# Editing a nanobody against a mollusc glutaredoxin

The target was mitochondrial glutaredoxin-2 from a mollusc: MRSKLKLVAKKVVIYSKPGCPYCTMAKGIFTKFYLGKGDLDDEDYEVIELTKLPNGSQVQAELAKMTHARTVPRVFINGKCVGGGSETEQLHKTKQLGQMLKSK

The starting binder was a nanobody: EVQLVESGGGLVQPGGSLTLSCAASGFTFGDYAMAWYRQAPGKKRELVAGISIFGNTDYMDSVKGRFTISRDNAKNSVYLQMNSLRAEDTAVYYCATTYYYEGLYSNVWGQGTLVTVSS

The two are predicted to dock like this:
Amino acid sequence: MRSKLKLVAKKVVIYSKPGCPYCTMAKGIFTKFYLGKGDLDDEDYEVIELTKLPNGSQVQAELAKMTHARTVPRVFINGKCVGGGSETEQLHKTKQLGQMLKSK
Amino acid sequence: EVQLVESGGGLVQPGGSLTLSCAASGFTFGDYAMAWYRQAPGKKRELVAGISIFGNTDYMDSVKGRFTISRDNAKNSVYLQMNSLRAEDTAVYYCATTYYYEGLYSNVWGQGTLVTVSS
């Protein structure tokens, strides 16, 4: 059973909520180590704060169907969900995150 | 083609245990989060457990402490260990992922395996 969805996404998209420590950590990894440093340009990086969307709970429900977790953050790189803050941190520590940002 | 095949369902008494397995093929398994969903008669399909590419897990509240999702990337397999089973756990259980190819997302489900918890 499957369906096709079309998603226009920037290289990095983070679905986030204010006050979430893992959301802050995930954003901090990109801003401190990659954004504006030759690895990731501002136009290729987007943070979507779910609480600022009028339909934020519907978006979070759709994210759960796409990513199979109800938690924030949901981090997408090159259109593919890598997980949340813990997965982002592990990709960074193992130097995989920088490689993913160079590829398409 | 992307395929998920569940097995391990059956009839079990309350308080009993059961292990579900899901064999995956047709995609790079280690790149995708995997999940178990369930659907009881007359109810909507619900997310039971999810597991990330690095093994971090998420569970619905009613199964925390009783169910364990795990994955074996070498075998392209995901598992659901179900302990302390209750009548309300009776459902068809589906293995699932969301596959991404060339800008498109595809929700992929197996055919399901029936779990019946009854005296």

The site centred on a target loop carrying H68, A69 and R70, which met the nanobody's framework and its binding loops, the CDRs. CDR2 also reached a target helix bearing E87, Q90 and L91, while CDR1 met target K80. CDR3 lay across target M66, G79 and the positively charged N-terminal segment. Residues are numbered sequentially along each chain, not by an antibody scheme.

Every structure and every effect on binding described here was predicted by a model, not measured.

1. The first candidate was A33S/L104E. In the starting design, A33 in CDR1 grazed target T67 and H68, and L104 in CDR3 rested against target K4 and K6. The pair came out far behind in the prediction, so the start remained the working design. The model could not place the variant reliably, leaving no contacts to show which edit was responsible.

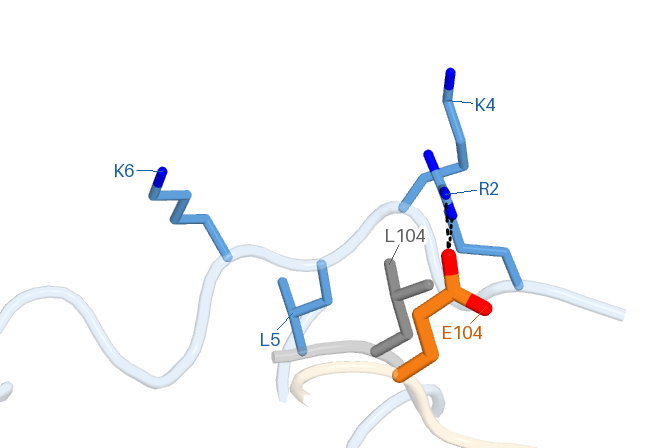
L104E near target R2, K4, L5 and K6, with the old side chain in gray, the new one in orange and target residues in blue. Each close-up shows one of several predicted models, with close polar atoms joined by dashes; the description keeps to bonds found in a majority of the models.

2. D58N changed a CDR2 aspartate that touched target A69 and held target R70 through a salt bridge and a hydrogen bond to its backbone. By the model, this candidate was less likely to bind, and it was dropped. No dependable complex emerged. Asparagine has nearly the shape of aspartate but no charge, so losing the attraction to R70 was the likely cost.

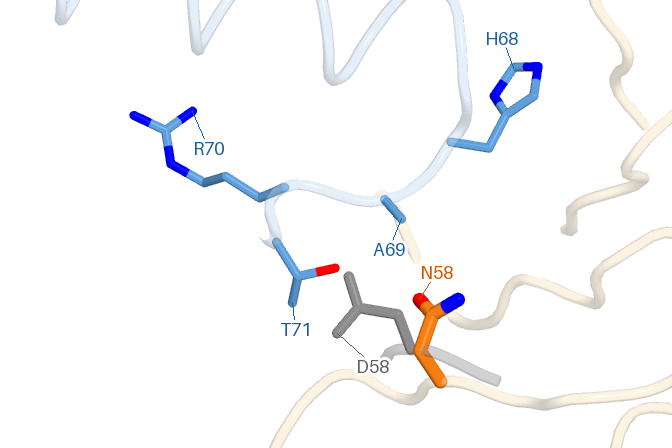
D58N beside target H68, A69, R70 and T71.

3. In S52G/Y105F, each edit removed a hydroxyl. S52 in CDR2 had hydrogen-bonded to target E87, while Y105 in CDR3 lay among target L5, L7, M66 and G79 and bonded to the backbones of L5 and G79. The candidate fell far behind in the prediction and was set aside. Its position on the target was uncertain. Losing the side-chain hydrogen bond to E87, to G79 or to both could explain the result.

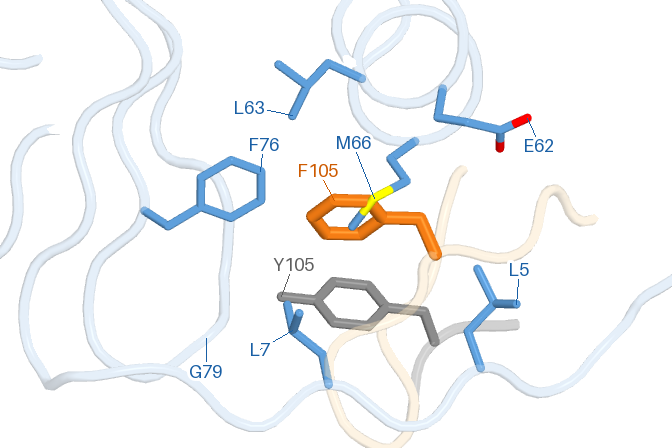
Y105F laid onto the earlier design's pose, among target residues including L5, L7, M66 and G79.

4. N107D added a negative charge to CDR3, where the asparagine had hydrogen-bonded to target S3 and paired backbone to backbone with target R2. It came out ahead in the prediction and became the working design. D107 kept the bond to S3 but lost the one to R2, so direct contacts did not explain the gain. A general attraction to the target's nearby R2, K4 and K6 may have helped.

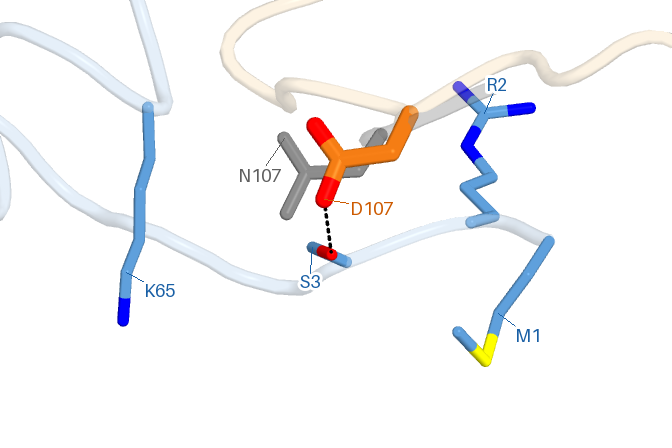
N107D with target M1, R2, S3 and K65.

5. I53T/F54S made neighbouring CDR2 residues smaller and more polar. I53 had only brushed target V82 and E87, whereas F54 lay against E87, Q90 and L91 on the target helix. The model judged the result much less likely to bind, and the working design stood. No trustworthy arrangement was found. Loss of hydrophobic cover over L91 was a plausible cause, though the edits were not tested separately.

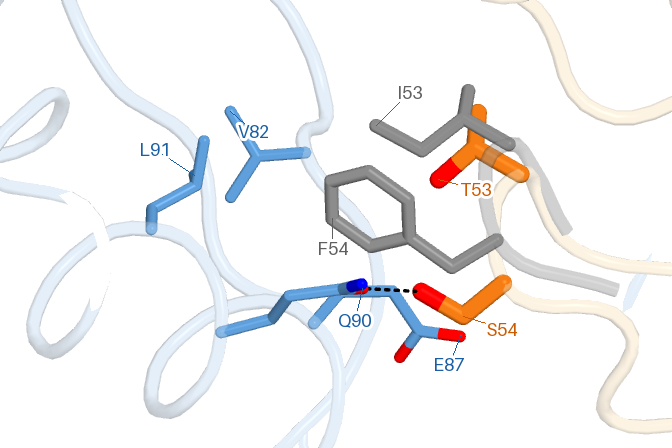
I53T and F54S facing target V82, E87, Q90 and L91.

6. Next came Y59A/Y105I. Y59 in CDR2 had used its backbone to hydrogen-bond to target R70, and Y105 still sat among target L5, L7 and M66, bonded to the backbone of G79. This candidate landed far behind in the prediction and was discarded, with no clear binding geometry. Isoleucine, like the earlier phenylalanine, lacks the hydroxyl that probably reached G79. Removing the ring at position 59 may also have unsettled the backbone there.

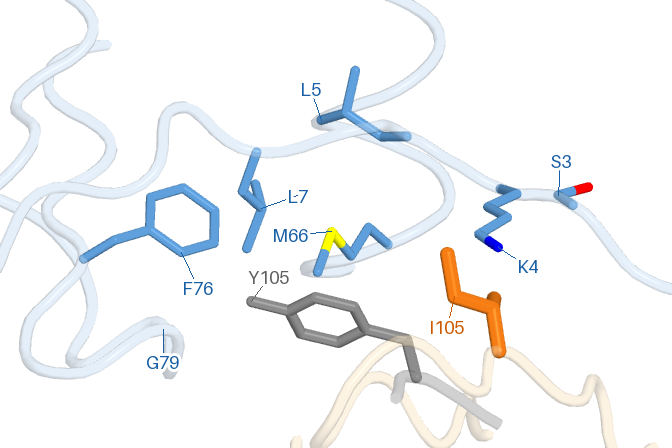
Y105I with target residues including L5, L7, M66 and G79.

7. T98E put a longer, charged side chain near the base of CDR3. The threonine had nestled against target M66 and hydrogen-bonded to its backbone and to target H68. Binding became far less likely, by the model, so T98 stayed. The variant had no reliable placement, but glutamate was probably too long for this close fit, and its charge would be costly to bury.

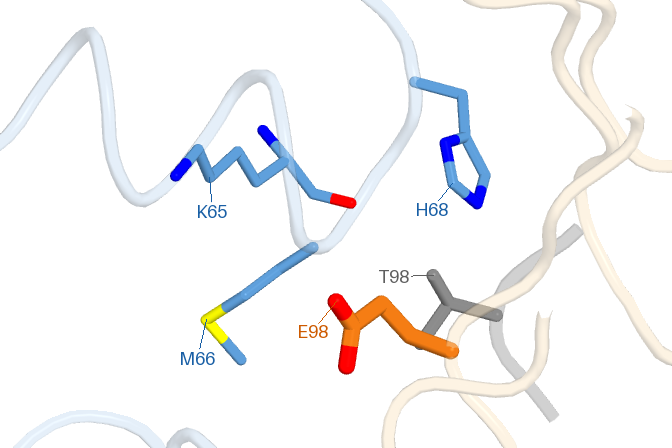
T98E beside target K65, M66 and H68.

8. F54L/Y100L exchanged aromatic rings for leucines. F54 had leaned on target E87, Q90 and L91, while Y100 in CDR3 touched target G79 and K80 and hydrogen-bonded to the backbone of N78. The pair came out far ahead in the prediction and became the working design. L54 kept the same helix partners, and L100 retained only G79. Elsewhere, binder N56 settled against target E87, and binder T98 lost its bond to the M66 backbone. Compact hydrophobic side chains may have let the loops seat better, but neither edit could be credited alone.

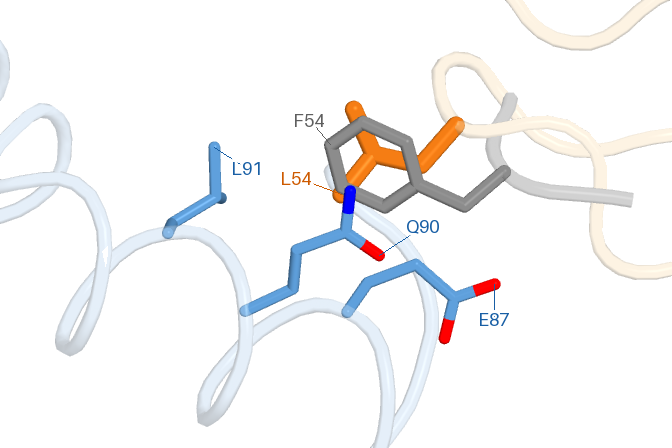
F54L against target E87, Q90 and L91.

9. A33P placed a rigid proline in CDR1, where alanine had made only glancing contact with target T67 and H68. The prediction came out about level, and the edit was not kept. P33 pressed against T67, and binder D107 gained a salt bridge with target R2. These added contacts brought no clear benefit, for reasons the structure did not reveal.

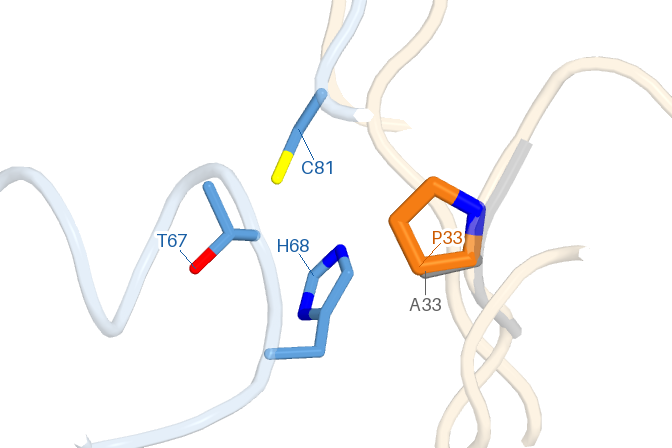
A33P near target T67, H68 and C81.

10. A35T/T97G altered the binder around target H68, which A35 in CDR1 contacted directly and T97 in CDR3 only skimmed. By the model, the candidate was much less likely to bind, and it went no further. The complex was too uncertain to read. A branched threonine might have crowded the histidine, or glycine might have loosened the base of CDR3.

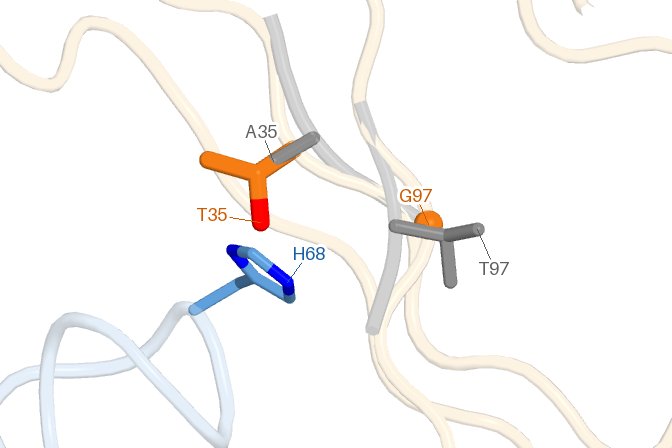
A35T and T97G laid onto the earlier design's pose, with target H68.

11. T97I changed only that CDR3 threonine at the fringe of target H68, replacing it with a larger, nonpolar residue. It finished far behind in the prediction and was rejected. No credible complex was available, and the faint original contact did not explain so large an effect. T97 may instead have supported the loop shape that presented its neighbour, T98, to the target.

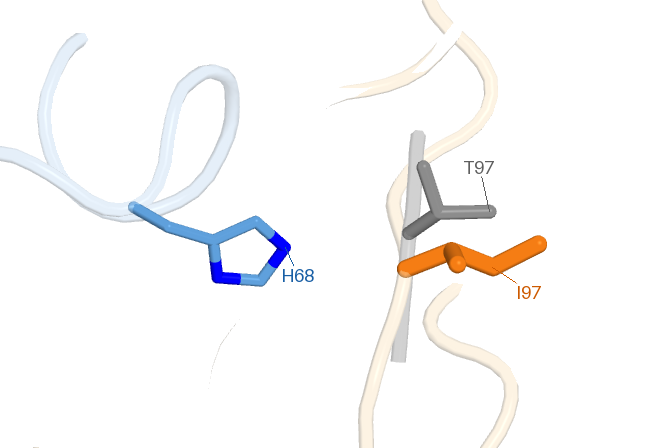
T97I near target H68.

12. T97S/G103Y trimmed the same threonine while keeping a hydroxyl, and added a ring at a CDR3 glycine that had no lasting contact with the target. The model made this candidate far less likely to bind, leaving the working design unchanged. Its placement was unresolved. Position 97 may have needed threonine's branched shape as well as its hydroxyl, or the loop may have relied on glycine's flexibility at 103.

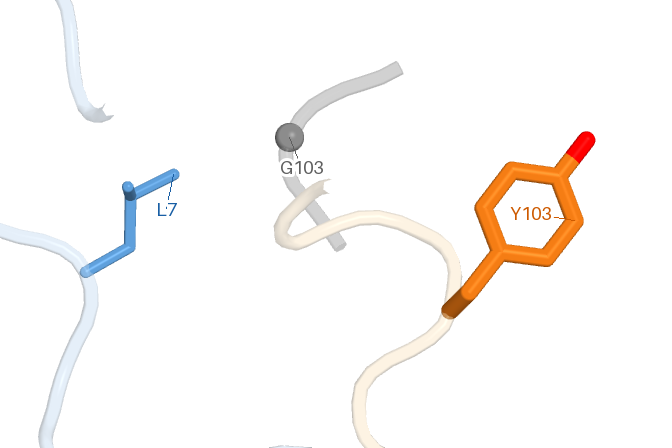
G103Y laid onto the earlier design's pose, with target L7.

13. G55S/N56G moved a glycine one step along CDR2. G55 had no regular partner on the target, while N56 lay against target E87 and hydrogen-bonded to it. The candidate was about as likely to bind as the working design, by the model, and was not adopted. S55 stayed clear of the target and G56 scarcely reached E87. The asparagine's bond therefore looked dispensable, perhaps because binder S52 also engaged E87.

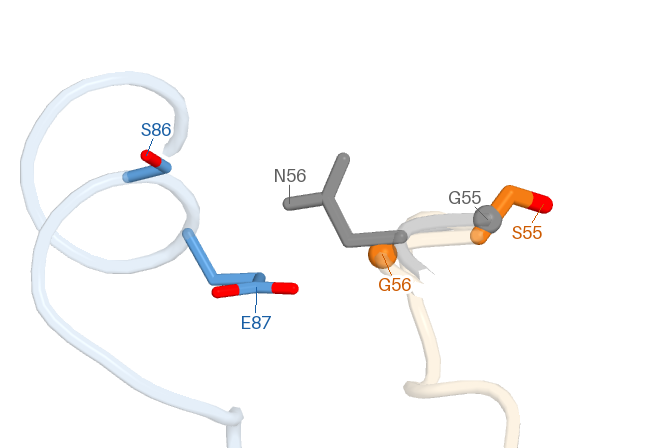
G55S and N56G beside target S86 and E87.

14. A35I/Y59G enlarged the alanine that sat against target H68 and removed the side chain of the tyrosine whose backbone bonded to target R70. The prediction put it far behind, and both edits were dropped. The model settled on no firm arrangement. As with A35T, extra bulk may have crowded H68, although each edit at position 35 came with another that could have done the damage.

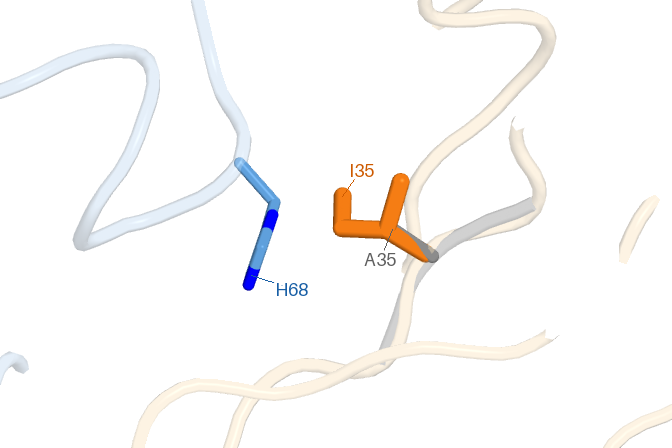
A35I next to target H68.

15. N56G/L104E removed the CDR2 asparagine bonded to target E87 and put a negative charge in place of the CDR3 leucine, which by then rested on target R2. This combination came out ahead in the prediction and became the working design. G56 only grazed E87, E104 had no persistent contact, and binder D107 gained a salt bridge with R2. That bridge had also appeared with A33P without benefit, so broader attraction to the target's positive N-terminus may have contributed. The result cast suspicion on A33S in the first candidate, though the surrounding sequence had since changed.

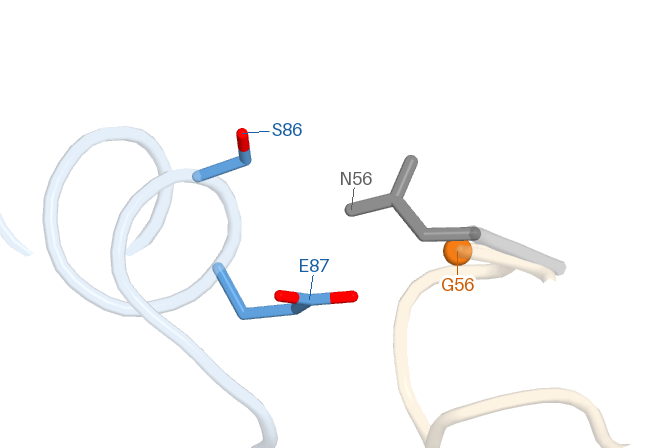
N56G beside target S86 and E87.

16. L54F/D107N restored the starting residues at both positions. L54 had been lying against target E87, Q90 and L91, and D107 had been salt-bridged to target R2. Binding was much less likely, by the model, and the working design was retained. No new contacts could be trusted, but asparagine cannot form that salt bridge, and phenylalanine may have fitted the helix less well. This agreed with the earlier gains without separating the two effects.

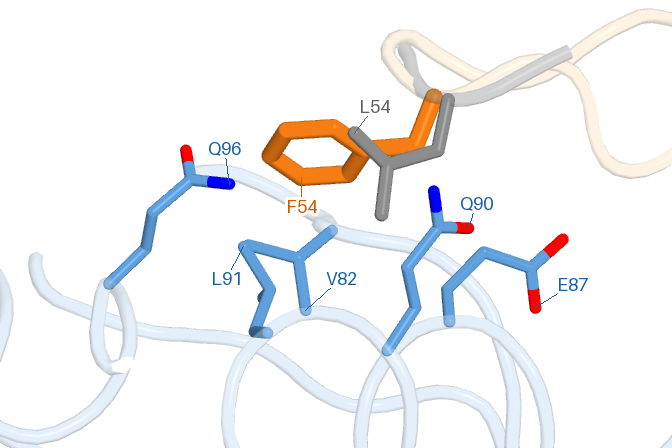
L54F with target V82, E87, Q90, L91 and Q96.

The best design overall was candidate 15, carrying F54L/N56G/Y100L/L104E/N107D. It came out far ahead of the start in the prediction, with a confidently modelled interface.

Its sequence was: EVQLVESGGGLVQPGGSLTLSCAASGFTFGDYAMAWYRQAPGKKRELVAGISILGGTDYMDSVKGRFTISRDNAKNSVYLQMNSLRAEDTAVYYCATTYLYEGEYSDVWGQGTLVTVSS

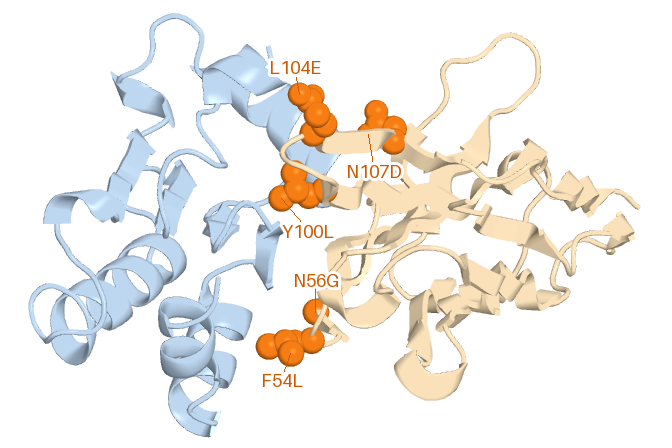
The whole final complex, with the target in pale blue, the binder in pale orange and side chains that differ from the start as orange spheres.

At the centre of this site, the predictions favored a close fit around target H68, supplied by a small A35, a hydrophobic L47 and hydrogen bonds from Y37 and T98. They also favored acidic binder residues opposite the target's positive ones: D58 at R70 and D107 at R2, each supported by a single-edit comparison. Binder D31 made a similar pairing with target K80 but was never varied.

Around that centre, the favored design placed leucine at 54 against the target helix, I53 on target V82, and leucine at 100 on target V8 and G79. Binder S52 offered a hydroxyl to target E87, and Y105 combined a ring against target L7, V8 and M66 with a hydrogen bond to G79. The evidence for these positions came from paired edits, as did that for glycine at 56 and glutamate at 104.

The clearest things to avoid, by the model, were neutralizing D58, putting a long acidic side chain at 98 and replacing T97 with isoleucine. Paired edits also argued against extra bulk at 35, small polar residues at 53 and 54, shrinking Y59 or T97, and giving up the tyrosine at 105.